# A minibinder against the sulfur transfer subunit TusB

Target, sulfur transfer complex subunit TusB from Actinobacillus delphinicola: MLYTFSQSQYDLAEMTKIWQNLTEQDVVLFWQNGVNFLVKNLTHFRPNLCQVCVLKNDVEARGFMPYFLKDKAIRIVTMDECVTLTEHYHPQLAF

Starting binder, 69 residues: MSEEELEEELREILEEIFEENPAFRSLYREVGVSGEKARRILRAYLAMAPPGSSVGRRRLERFLERLDQ

The site combines a helical stretch of the target, carrying M79, D80, V83, T86 and E87, with nearby strands and the loop bearing W31 and Q32. The binder meets it mainly through helices 2 and 3 and adjoining loops. All structures and binding effects described here are computed, and none has been measured.

## The periphery of the interface

Step 1 changes L to R at position 46, in binder helix 3, and G to S at position 56, in a loop. Neither original residue keeps contact with the target. Where these mutations are made, the binder's predicted affinity climbs, and both are carried forward.

The new side chains do not engage the target either. Elsewhere, binder N21 settles against target W31 and binder L27 against target D80 and V83. Binder A44 leaves target T86, and binder M48 loses its backbone hydrogen bonds to target T4 and W31. Any benefit seems indirect, and the contacts do not explain it.

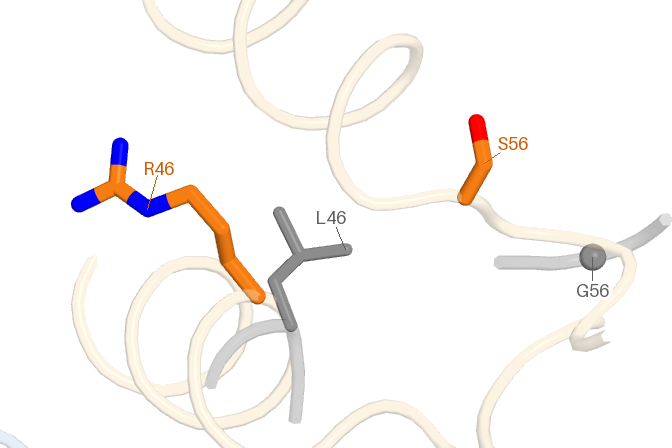
L to R at position 46 and G to S at position 56, with no target residue near enough to draw; close-ups show old side chains in gray, new ones in orange and target residues in blue. Here and below, any dashes link polar atoms that lie close in one sampled model; the text follows the consensus of the predictions, so the two can differ.

Step 2 changes E to S at position 3, in helix 1, and R to K at position 57, in helix 4. E3 has no lasting target contact, and R57 only grazes target Q92. The effect of this pair on the target: probably a wash. Neither replacement holds a contact, suggesting that these positions contribute little, and the best design so far stands.

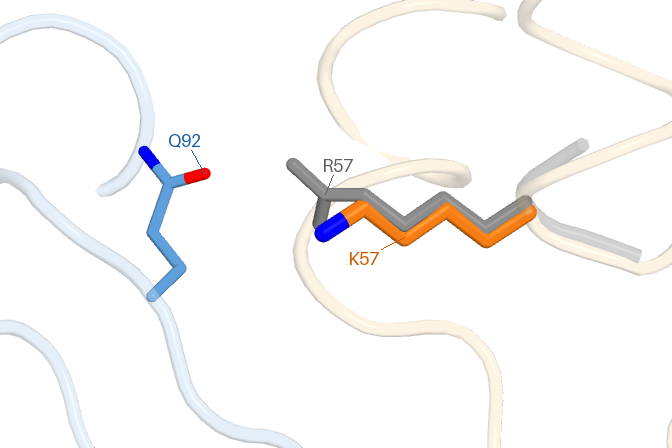
R to K at position 57, beside target Q92.

## Helices 2 and 3 around target W31, M79 and D80

Step 3 changes L to R at position 27 and E to Q at position 30, both in helix 2, and M to L at position 48, in helix 3. L27 lies against target M79, D80 and V83, while E30 puts a negative charge near the acidic D80. M48 reaches target L29, W31, M79, C82 and T86. As far as binding the target goes, the set is predicted to be beneficial, and it becomes the best design so far.

R27 still rests on M79 and D80 and adds a salt bridge to D80, while neutral Q30 removes the like charge. Binder Y28 now hydrogen-bonds to D80 and leans on M79 and V83. L48 keeps a smaller footprint, on W31 and T86. Better charge matching around D80 is a plausible cause, though the mutations cannot be credited separately.

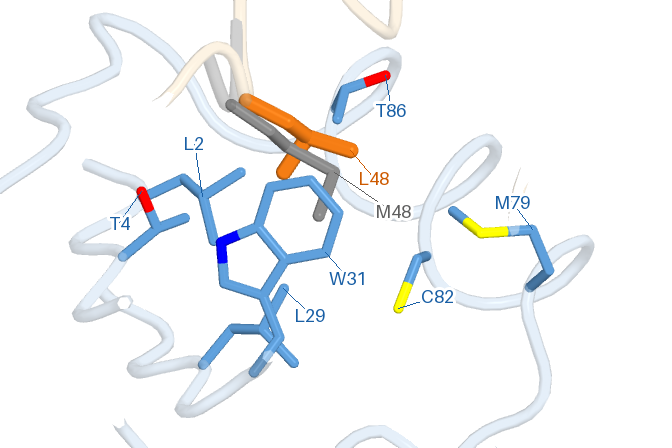
M to L at position 48, among target L2, T4, L29, W31, M79, C82 and T86.

Step 4 changes N to S at position 21, A to S at position 23 and Y to R at position 28. N21, in the loop before helix 2, touches target W31; A23 touches target N57; Y28 lies on target M79 and V83 and bonds to D80. With these mutations, predicted affinity falls sharply, and they are dropped. No reliable binding mode emerges. Arginine could in principle pair with D80, but it may be a poor substitute for a ring on M79 and V83.

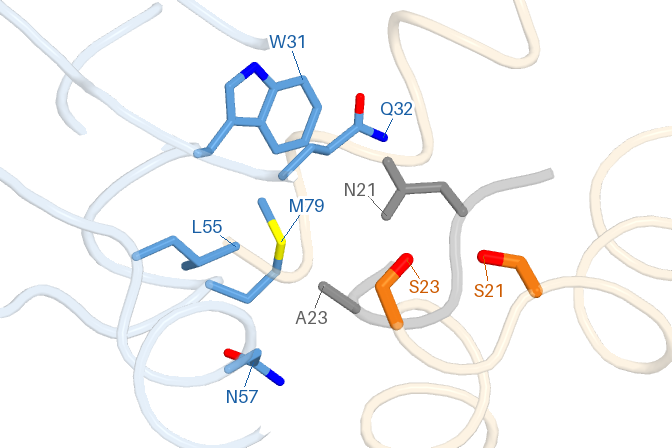
A to S at position 23 and N to S at position 21, laid onto the earlier design's pose near target W31, Q32, N57 and M79.

Step 5 changes A to E at position 23, F to L at position 24 and L to Y at position 48. A23 meets target N57, F24 covers target W31 and M79, and L48 sits against W31 and T86. Their effect on the target: probably a severe impairment, so none is kept.

The binder shifts. E23 touches target T78 and hydrogen-bonds to the M79 backbone, and L24 lies on M79 and D80. Y48 contacts target W31, Q32, L55 and M79, with a backbone hydrogen bond to Q32 and another bond to D58. Binder N21 trades W31 for N57 and M79, while binder R27 and Y28 come off M79. The new hydrogen bonds apparently do not repay the disturbed packing.

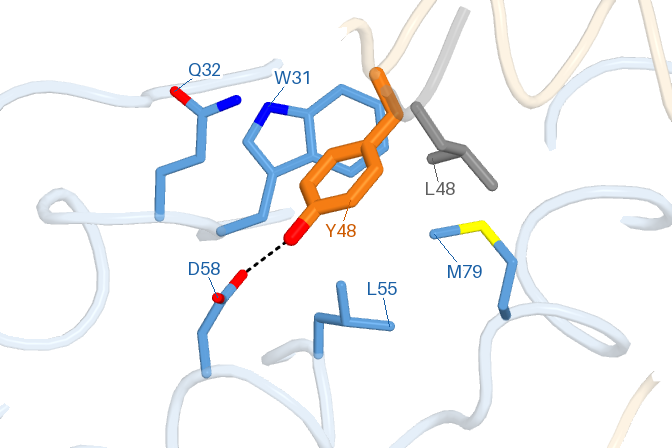
L to Y at position 48, with the old binder laid onto the new pose near target W31, Q32, L55, D58 and M79.

Step 6 changes R to I at position 40 and L to F at position 48, both in helix 3. R40 lies along target V83 and forms a salt bridge with E87; L48 touches target W31 and T86. For binding, the pair is predicted to be strongly detrimental and is set aside. The binder has no dependable placement. Isoleucine cannot make the salt bridge, and a rigid ring may fit poorly where leucine sits.

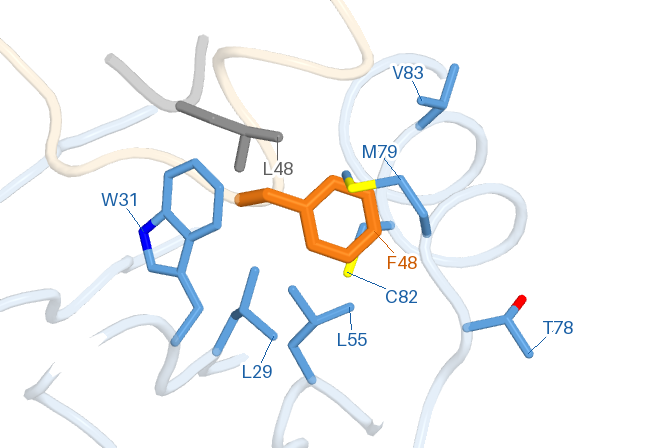
L to F at position 48, laid onto the earlier design's pose near target L29, W31, M79, C82 and V83.

Step 7 changes F to H at position 24, R to S at position 27 and L to A at position 48. F24 and L48 both touch target W31, and R27 pairs with target D80. Where these mutations are made, predicted affinity drops steeply, and the best design so far is unchanged.

In the shifted pose, H24 touches target W31, L55 and M79 and hydrogen-bonds to D58. S27 bonds to target N57 and touches M79, while A48 meets target T4 and W31. The D80 salt bridge is gone, and binder Y28 loses both D80 and V83. Releasing D80 while reducing hydrophobic bulk probably loosens the fit.

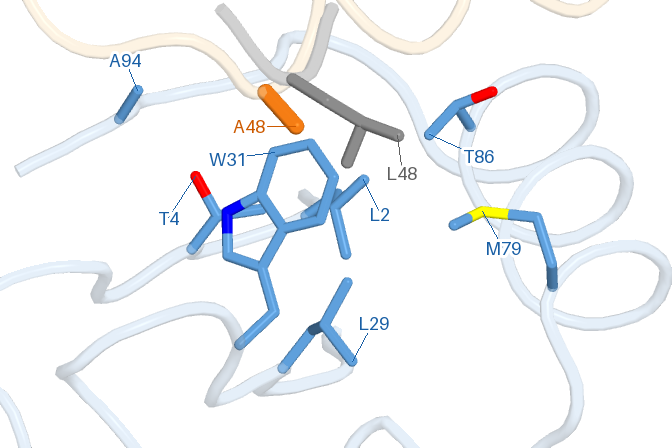
L to A at position 48, with target residues including T4, L29, W31, M79 and T86.

Step 8 changes A to N at position 23, A to I at position 47 and A to E at position 49. A23 touches target N57, A47 in helix 3 meets target T86 and Q92, and A49 in the following loop brushes target A94. The result on the target: probably a major impairment, and the alanines stay. The modelled complex is too uncertain to assign contacts. Each replacement is larger, so crowding is a reasonable guess.

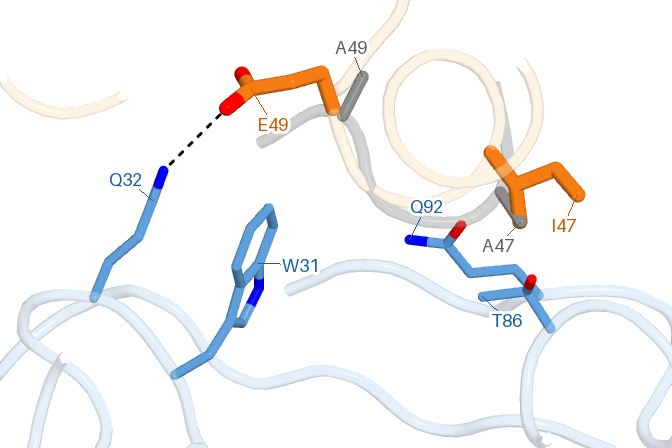
A to I at position 47 and A to E at position 49, near target W31, Q32, T86 and Q92.

Step 9 changes F to W at position 24 and L to S at position 48. The original residues share target W31, with F24 also on M79 and L48 on T86. As far as binding goes, the pair is expected to be highly detrimental and is discarded. No convincing pose forms. Tryptophan may be too broad for the space, while serine gives up leucine's nonpolar surface.

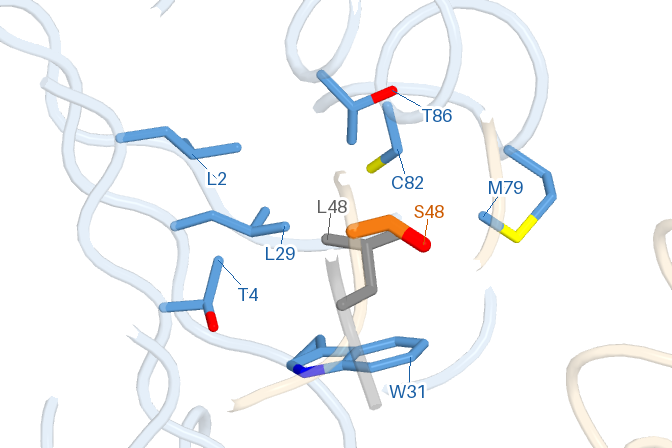
L to S at position 48, laid onto the earlier design's pose near target L29, W31, M79 and T86.

Step 10 changes Y to F at position 28 and A to S at position 49. Y28 rests on target M79 and V83 and hydrogen-bonds to D80; A49 just reaches target A94. With this pair, predicted affinity declines heavily, and neither mutation is kept.

F28 holds no consistent target contact, and S49 only skims W31 and A94. Binder N21 moves from target W31 to Q32, binder R40 loses its packing on E87, and binder P50 leaves target S6. New contacts from binder A44 to T86 and Y45 to W31 do not compensate. The tyrosine hydroxyl may hold its ring in place through D80, although the serine could also contribute to the loss.

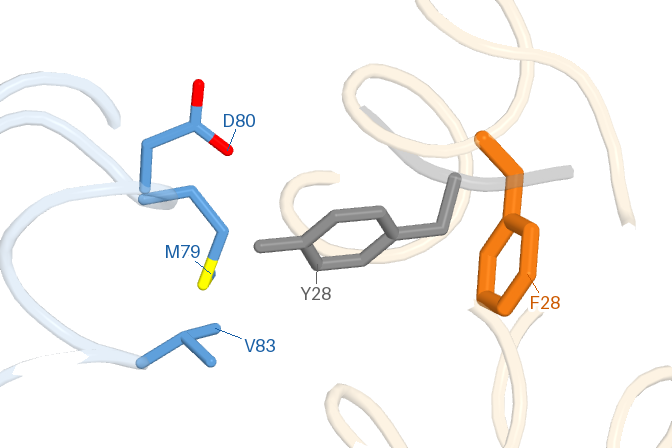
Y to F at position 28, beside target M79, D80 and V83.

## Helix 3 along target V83, T86 and E87

Step 11 changes R to N at position 40 and A to Y at position 47. R40 spans target V83 and E87, and A47 sits against target T86 and Q92. Their effect on the target: probably a large impairment, so both are dropped. The binder's position becomes uncertain. Asparagine lacks the reach and charge to pair with E87, and tyrosine may crowd T86.

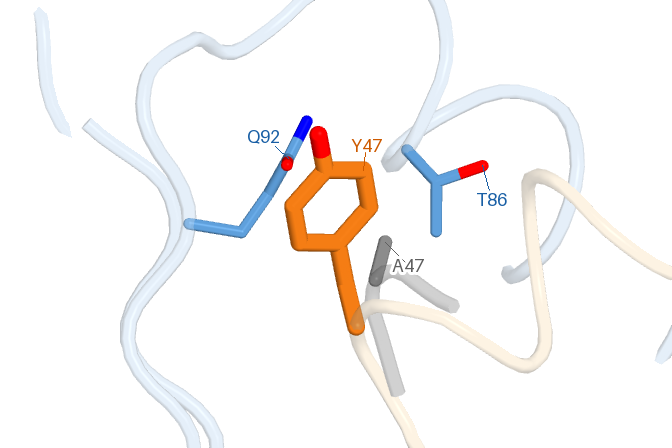
A to Y at position 47, laid onto the earlier design's pose beside target T86 and Q92.

Step 12 changes A to W at position 44 and A to T at position 47. These alanines lie about a helical turn apart, A44 on target V83 and A47 on T86 and Q92. For binding, the pair is predicted to be very detrimental and is not retained. No trustworthy pose results. Small side chains probably let the helices approach closely, which a bulky indole or a branched threonine could prevent.

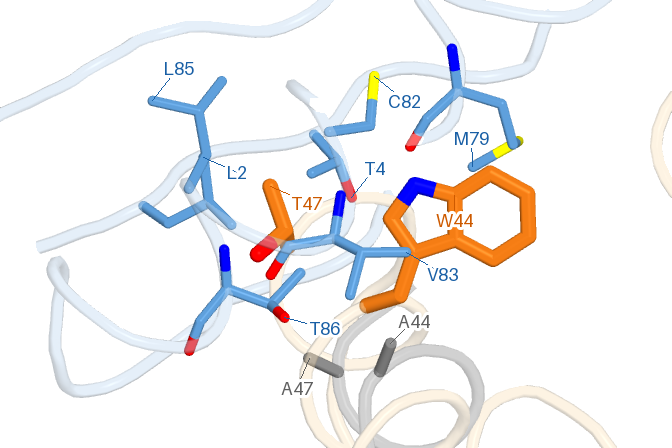
A to W at position 44 and A to T at position 47, laid onto the earlier design's pose near target M79, C82, V83 and T86.

Step 13 changes A to F at position 23, R to K at position 40 and L to F at position 48. The original residues contact target N57, V83 and E87, and W31 and T86, respectively. Where these mutations are made, predicted affinity plunges, and the best design so far remains. The binder finds no clear placement. Lysine preserves the charge, but the added rings may obstruct binding anyway, so this says little about lysine alone.

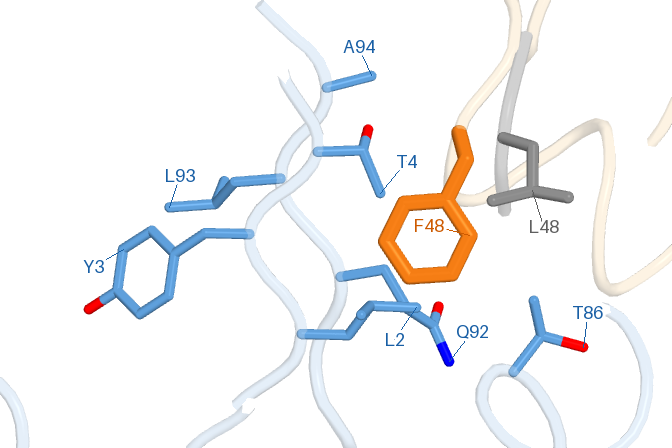
L to F at position 48, laid onto the earlier design's pose near target L2, T4, T86, Q92 and A94.

## The flanking loops and the central patch

Step 14 changes N to A at position 21, R to M at position 40 and P to K at position 51. N21 touches target W31, R40 pairs with target E87, and P51, in the loop after helix 3, lies on target A94 and F95. The outcome on the target: probably a serious impairment, and the set is dropped. Its pose is unresolved. Methionine offers length without charge, and losing proline may loosen the loop.

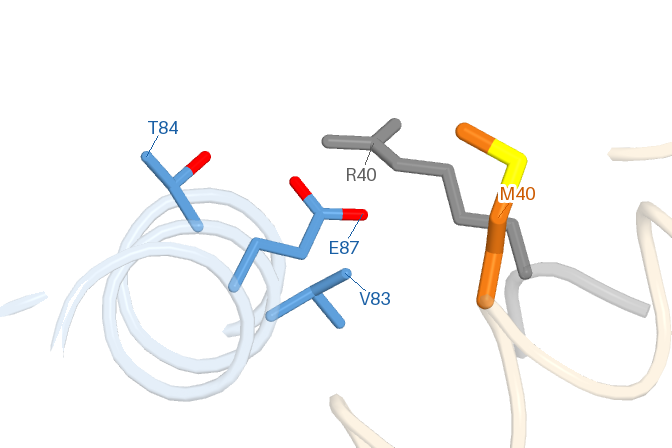
R to M at position 40, laid onto the earlier design's pose beside target V83, T84 and E87.

Step 15 changes L to R at position 48 and P to T at position 51. L48 contacts target W31 and T86, and P51 contacts target A94 and F95. As far as binding goes, the pair is predicted to be sharply detrimental and is left behind. No reliable complex emerges. Arginine would bring charge into a largely nonpolar patch, and threonine lacks proline's backbone restraint.

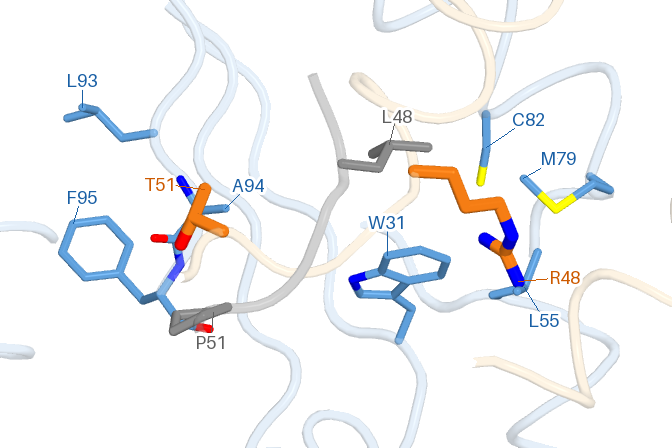
L to R at position 48 and P to T at position 51, laid onto the earlier design's pose near target W31, M79, A94 and F95.

Step 16 changes A to M at position 23 and R to K at position 27. A23 touches target N57, and R27 lies on target M79 while pairing with D80. With these mutations, predicted affinity falls a long way, and neither is adopted. The binding mode is uncertain. Methionine may not fit beside N57, or lysine may fail to reproduce the flat, hydrogen-bonding guanidinium group of arginine.

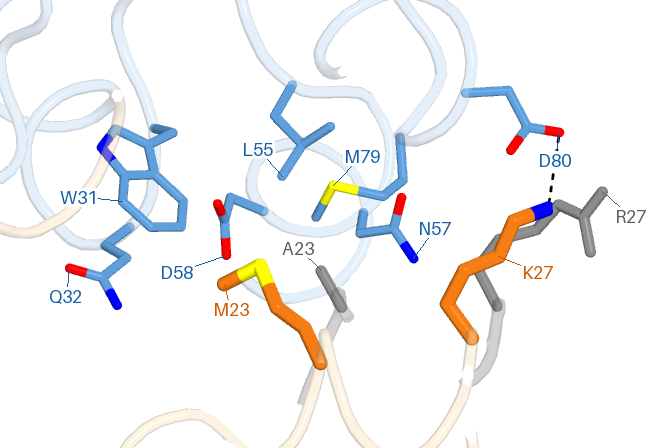
A to M at position 23 and R to K at position 27, near target W31, N57, M79 and D80.

Step 17 changes R to K at position 27 and L to W at position 48. R27 engages target M79 and D80, and L48 target W31 and T86. Their effect on the target: probably a severe impairment, so they are not kept. Again no pose is dependable. The shared lysine casts suspicion on position 27 in both this step and the previous one, but each also adds a bulky residue that could be responsible.

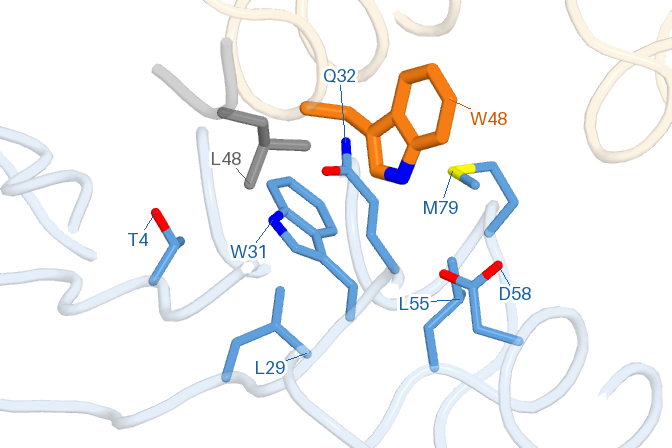
L to W at position 48, among target residues including L29, W31, L55 and M79.

## The resulting design

The best design overall comes from step 3: MSEEELEEELREILEEIFEENPAFRSRYRQVGVSGEKARRILRAYRALAPPGSSVSRRRLERFLERLDQ

It carries L to R at position 27, E to Q at position 30, L to R at position 46, M to L at position 48 and G to S at position 56. It is predicted to bind far better than the starting binder, with a confidently modelled interface.

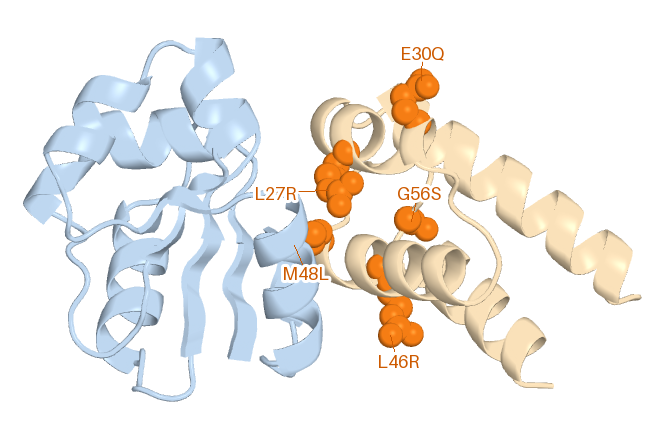
The whole final complex, with the target in pale blue, the binder in pale orange and side chains that differ from the start as orange spheres.

## What this target wants

Every step combines mutations, so preferences at single positions are inferences. The predictions favor a hydrophobic center, with binder F24 on target W31 and M79, and a medium-sized aliphatic residue at binder position 48. Leucine serves there in the best design, and methionine in the earlier ones. Variants with aromatic, very small or charged residues there all fare much worse.

Beside that center, the predictions favor partners for the target's acidic residues: binder R27 and Y28 for D80, a neutral residue at binder position 30, and binder R40 for E87. They also favor alanine at binder positions 23, 44 and 47, with N21 against target W31 and the prolines at positions 50 and 51 covering target S6, W31, A94 and F95.

On this evidence, avoid negative charge near target D80, extra bulk at the alanine contacts, and assuming that lysine can replace arginine or phenylalanine can replace tyrosine. New hydrogen bonds that come with a displaced pose bring no net predicted gain here.